Mutating a minibinder against thymidylate kinase

Our target is a thymidylate kinase from Bacillales, with this sequence: MDEKQAKLIVFEGAGRSGKSTLIHLVKNALEKRGMQTTFTEWNSYPSIQRIINQKKVDSSFTPLTYCLLHLAEFALRYEEIIQPALKKADVVLADRWVYTAWTRDSARGIENEYVRQCYQFAKKPDCVFYIEVPSDIALQRHIQTKPFFGYNAGVDIWPDRTKEEAFLLYHQHITQHYSLIAEEENFVVLNGLESSENLLHQALEHLKSNGFIACEESFK

We start from a minibinder of 65 residues: NEDNEEAIAELLEELEAFLSEQGIDFSELEIKGDTFKFDGDWFPEDSDAYDEFIDFAERFRALKA

At the site, the binder's second strand and the loop after it lie along a target helix that presents R50, N53, Q54, K56, V57 and D58. The acidic end of that loop reaches toward target N43, R104 and N152. The binder's second helix rests on target V57 and the stretch from F148 to Y151, with acidic side chains meeting target R16, K146 and K163. All structures and effects here are computed predictions, and real binding may differ.

We begin in the binder's loop with F43->Y, and the predicted effect on affinity is strongly detrimental. The phenylalanine only grazes target Q49 and N53, yet with tyrosine the binder cannot be placed reliably. There may be no room for the added hydroxyl, though such light contacts do not explain the size of the loss.

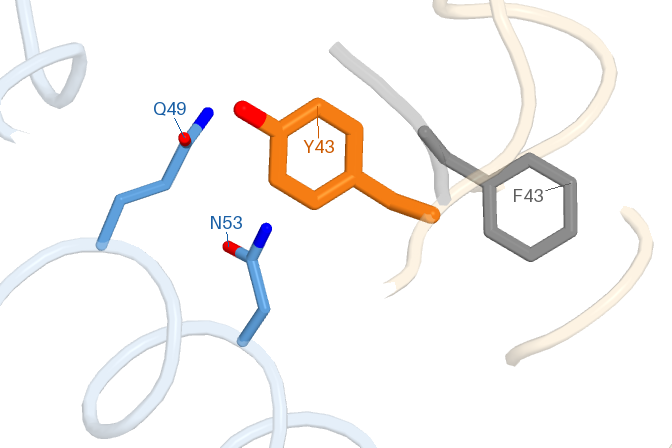
Binder F43->Y is laid onto the earlier design's pose near target Q49 and N53, with the old side chain gray, the new one orange and target residues blue. These views use one predicted model apiece and draw its polar contacts as dashes; the text counts only contacts that most of the models share.

The A49->L mutant is predicted to perform far worse than the running best, which is still our starting design. This alanine in the binder's second helix has no consistent contact with the target, and the mutant's position is uncertain. Leucine might crowd the binder's own structure, but the interface offers no explanation.

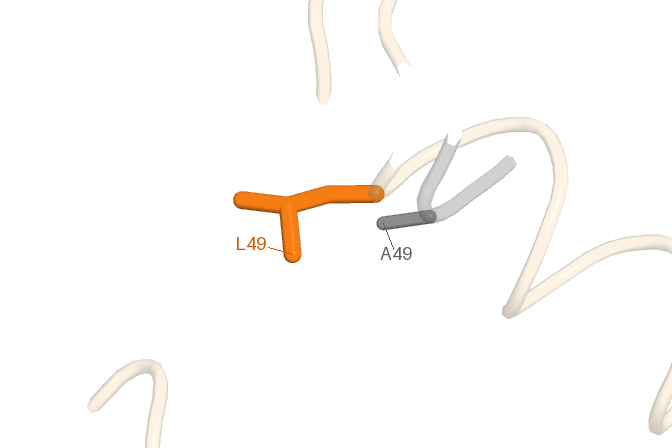
Binder A49->L is shown, with no target residue near enough to draw.

When we compare T35->F with the running best, the computed outcome is strongly negative for binding. From the binder's second strand, threonine lies against target D58 and hydrogen bonds to it. The mutant finds no convincing fit, plausibly because a bulky ring cannot offer that bond and makes a poor neighbor for a carboxylate.

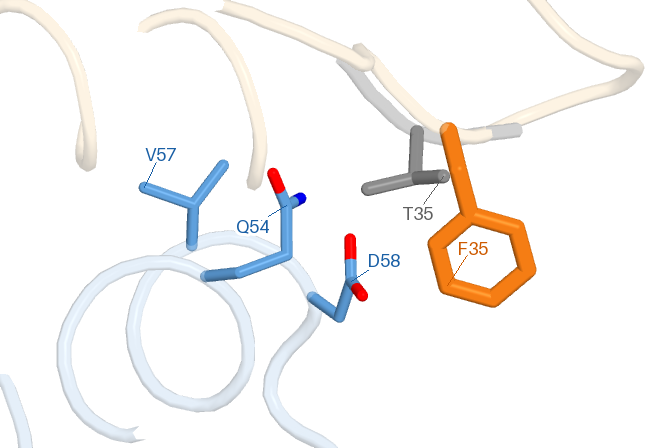
Binder T35->F appears with target Q54, V57 and D58.

Taken on its own, G40->P is predicted to disfavor binding heavily. This glycine in the binder's loop makes a backbone hydrogen bond to target N53, and with proline no dependable complex emerges. Proline restricts the backbone and lacks an amide hydrogen, so the loop probably cannot keep its shape against the target helix.

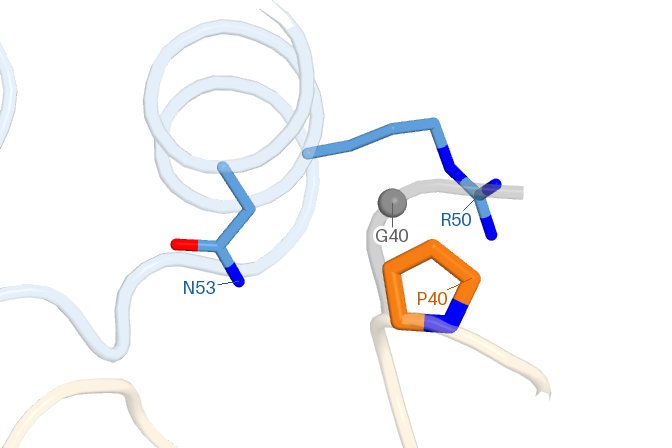
Binder G40->P is drawn beside target R50 and N53.

With F53->Y, the modelled interaction loses a great deal of strength. The phenylalanine in the binder's second helix rests on target V57, while the tyrosine mutant has no well-defined placement. A likely reason is that the hydroxyl enters nonpolar surroundings, where it gives up water without gaining a partner.

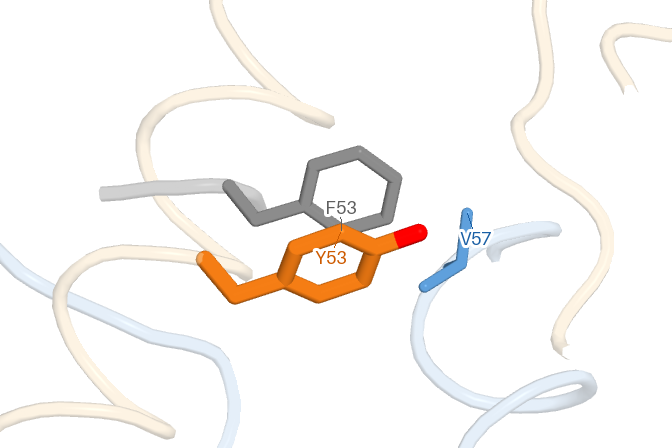
Binder F53->Y is shown with target V57.

For K37->H, the expected effect on affinity is detrimental. Lysine reaches from the binder's strand to form a salt bridge with target D58. Histidine is shorter and mostly uncharged, so it probably cannot replace that attraction, although the mutant's geometry is too uncertain to inspect.

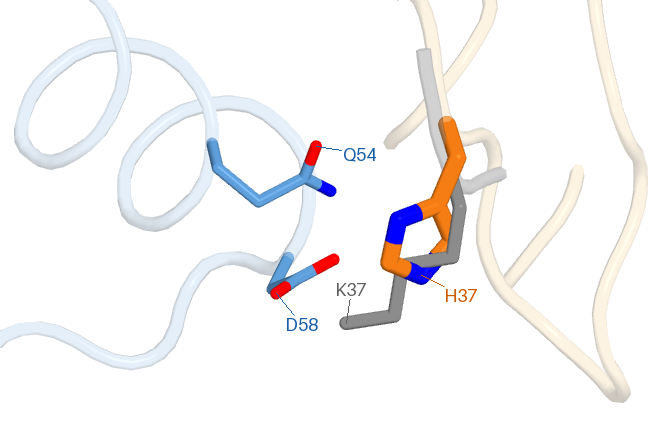
Binder K37->H appears alongside target Q54 and D58.

Against the target, D46->W performs far worse than the running best in the prediction. The aspartate in the binder's loop hydrogen bonds to target N152, and the mutant has no trustworthy arrangement. With target R96 and R104 nearby, trading a negative charge for a large ring seems a poor match.

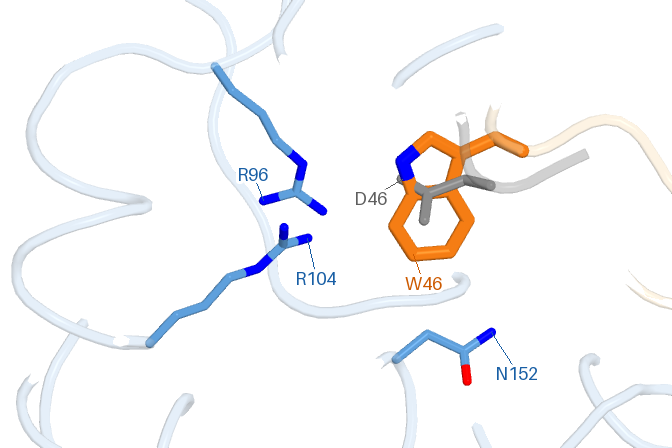
Binder D46->W is drawn with target R96, R104 and N152.

Set against the running best, R61->S gives a computed outcome that is negative for binding. Arginine extends from the binder's second helix to hydrogen bond with the backbone of target V57. We cannot say where the mutant sits, but serine is presumably too short to span that gap.

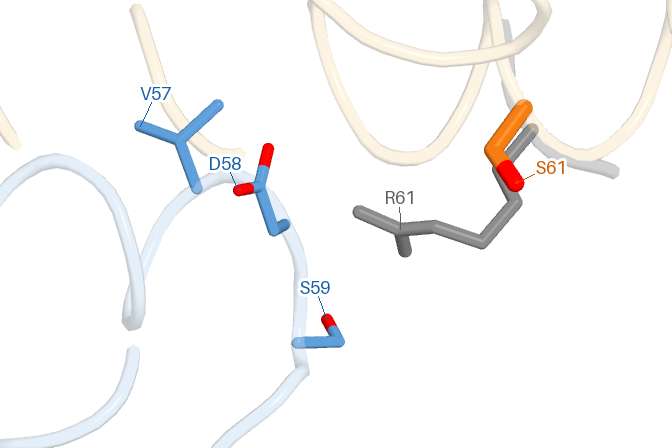
Binder R61->S is shown near target V57, D58 and S59.

By itself, Y50->F is predicted to favor binding, and we carry it forward. The tyrosine in the binder's second helix lies against target N53, K56 and V57 and hydrogen bonds to the backbone of N53. Phenylalanine gives up that bond but keeps the packing, and binder R61 gains a hydrogen bond to target S59. The ring seems to be the useful part, and the hydroxyl's bond may not repay the cost of leaving water.

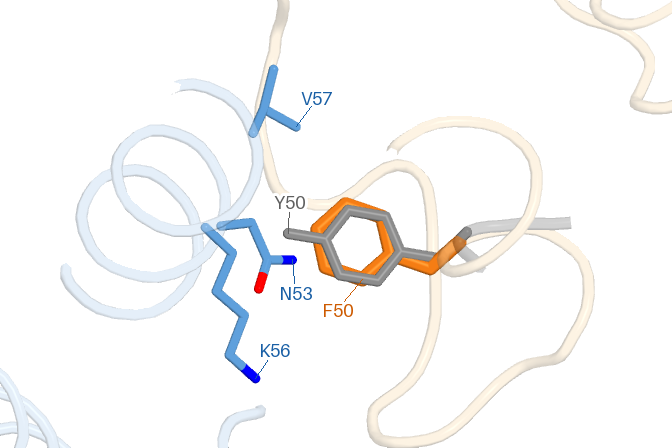
Binder Y50->F appears with target N53, K56 and V57.

With D46->E added, the modelled interaction gains strength, and this mutant becomes the running best. In the design carrying binder F50, the loop aspartate forms salt bridges with target R96 and R104, and glutamate keeps the same partners. The contacts alone therefore do not explain the gain, though the longer side chain may reach the arginines with less strain.

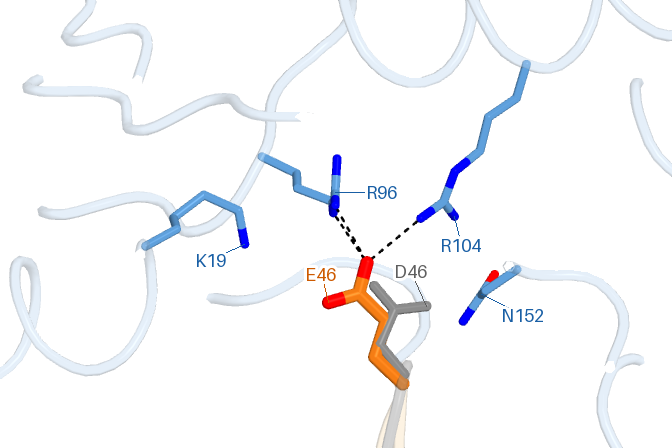
Binder D46->E is drawn among target K19, R96, R104 and N152.

Next door, E45->I has a strongly detrimental effect on predicted affinity. This binder glutamate nestles against target W42 and N43, hydrogen bonds to N43, and pairs with the charges of target K56 and R104. Isoleucine can supply neither the hydrogen bond nor the charge, which may be why the mutant cannot be positioned with confidence.

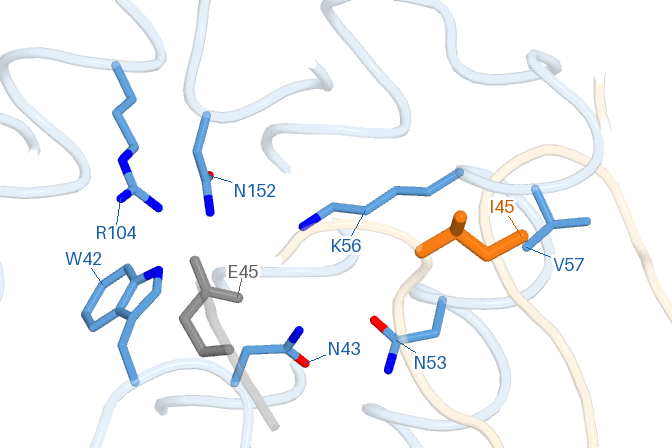
Binder E45->I is overlaid on the earlier design's pose, with target residues including W42, N43, K56 and R104.

The E45->D mutant is predicted to perform better than the running best, so this mutation stays too. Aspartate retains the packing and hydrogen bond with target N43 and the salt bridge with target K56, while letting go of target W42 and R104. A design can thus improve while shedding contacts. Perhaps the shorter acid holds the important ones with less flexibility to lose.

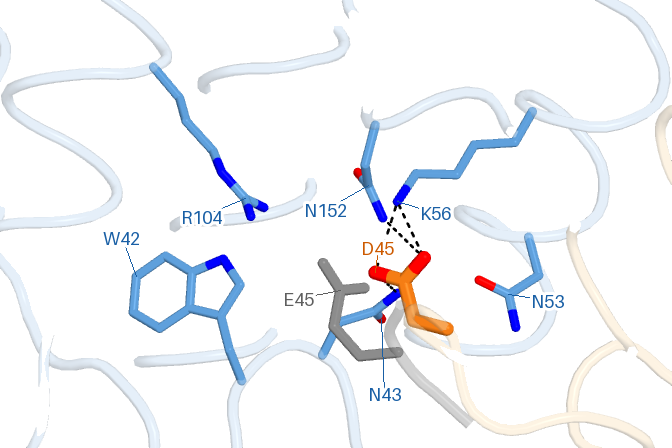
Binder E45->D is shown with target W42, N43, N53, K56, R104 and N152.

Comparing E46->R with the running best, we get a computed outcome that is strongly negative for binding. The salt bridges to target R96 and R104 disappear, and the arginine instead lies against target E41 and pairs with its charge. Binder G40 also loses its backbone hydrogen bond to target N53. Reversing the charge beside the target's arginines probably displaces the loop, at a cost the new salt bridge cannot cover.

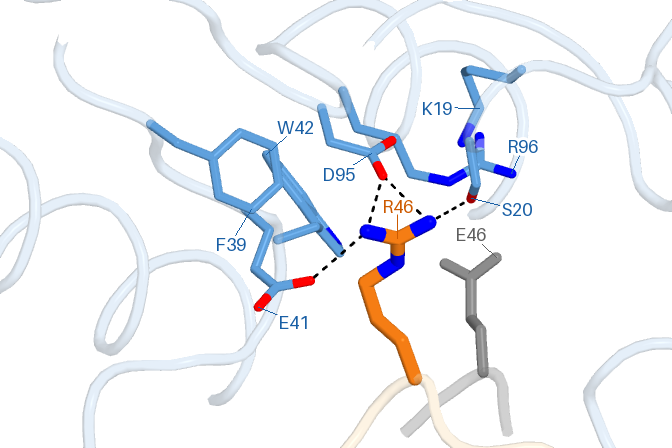
Binder E46->R appears among target residues including K19, E41, D95 and R96.

On its own, F50->V is expected to disfavor binding severely. The binder's ring spans target N53, K56 and V57, whereas the valine mutant settles into no reliable position. Since both tyrosine and phenylalanine cover this patch, being nonpolar seems insufficient without the reach of a ring. Valine is also less comfortable in a helix.

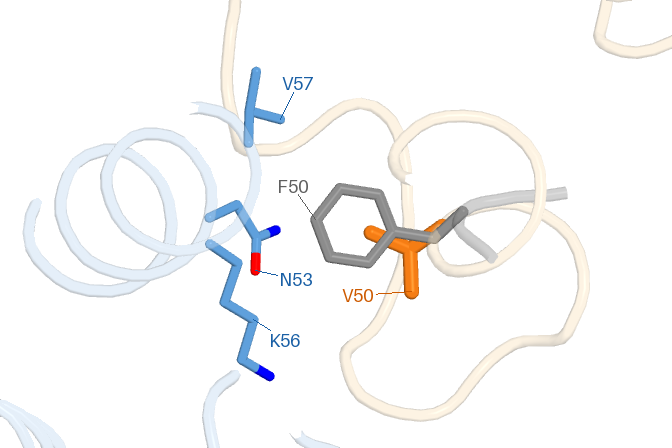
Binder F50->V is drawn beside target N53, K56 and V57.

The interaction made by D41->M gains predicted strength, and the mutation joins the running best. Aspartate in the binder's loop forms a salt bridge with target R50. Methionine instead lies across target P46, Q49 and R50, and binder I54 picks up contact with target G150. The proline ring and the carbon stems of polar side chains offer a nonpolar surface, and covering it may be worth more than the charge pair.

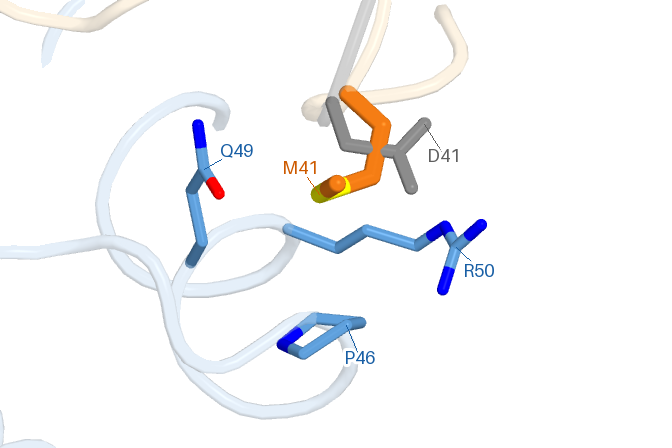
Binder D41->M is shown with target P46, Q49 and R50.

For D39->E, the computed effect on affinity is detrimental. The binder's aspartate leans on target R50 and forms a salt bridge with it, while glutamate holds no lasting target contact. Binder G40 loses its bond to target N53, binder I54 trades target G150 for V57, and binder R61 gains a hydrogen bond to the backbone of target D58. The charge is unchanged, so the extra length apparently shifts how the binder sits.

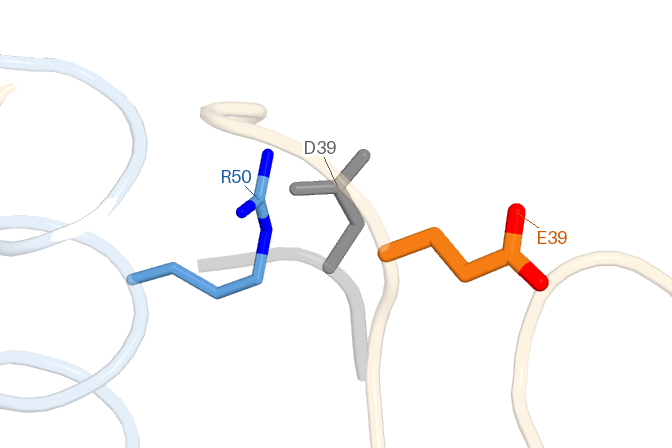
Binder D39->E appears next to target R50.

The F53->I mutant is predicted to perform far worse than the running best. Isoleucine only brushes target V57, where phenylalanine rests against it. Binder A57 comes into contact with that valine, but binder F38 loses its packing on target N53 and Q54, and binder G40 loses its bond to target N53. Together with the tyrosine result, this suggests that a plain aromatic ring here helps seat both helix and loop.

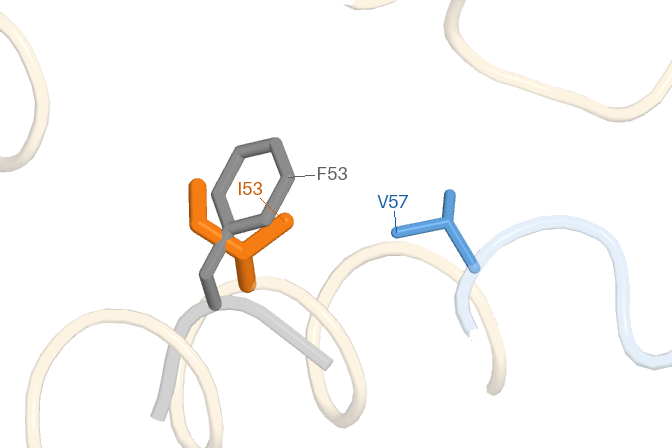
Binder F53->I is drawn with target V57.

The best design overall is Y50->F + D46->E + E45->D + D41->M. It is predicted to bind far better than the start, and its interface is modelled with confidence.

Here is its sequence: NEDNEEAIAELLEELEAFLSEQGIDFSELEIKGDTFKFDGMWFPDESDAFDEFIDFAERFRALKA

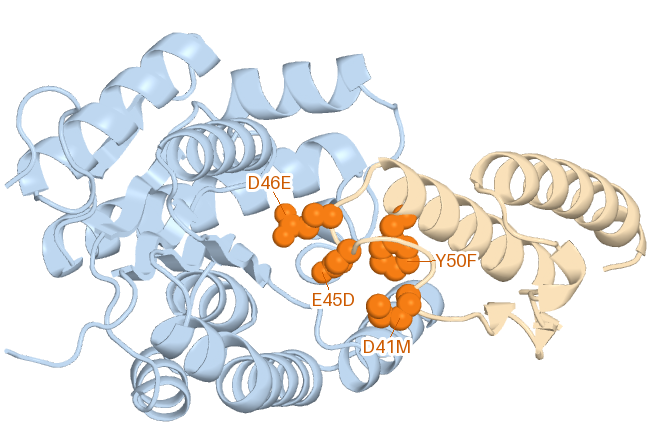
The whole final complex shows the target in pale blue and the binder in pale orange, with side chains that differ from the start as orange spheres.

So what does this target want? Along its helix, the predictions favor binder T35 and K37 as polar and positive partners for target D58, backbone hydrogen bonds from binder F36 and F38 to target Q54, and a glycine at binder position 40 against target N53. They favor phenylalanine at binder positions 50 and 53 around target V57, with the long binder R61 reaching its backbone. Around target R50, they prefer a short acid at binder position 39 and methionine at 41.

Farther along the binder's loop, the predictions favor acids of particular lengths: aspartate at 45 for target N43 and K56, and glutamate at 46 for target R96 and R104. Binder D48, D51, E52, I54, D55 and E58 also line the interface, though no mutant tests them. What the predictions warn against is removing or reversing the charge at binder positions 45 and 46, putting hydroxyls on the rings at 43, 50 and 53, swapping the helix rings for branched side chains, placing proline at 40, and adding bulk at 35 or 49.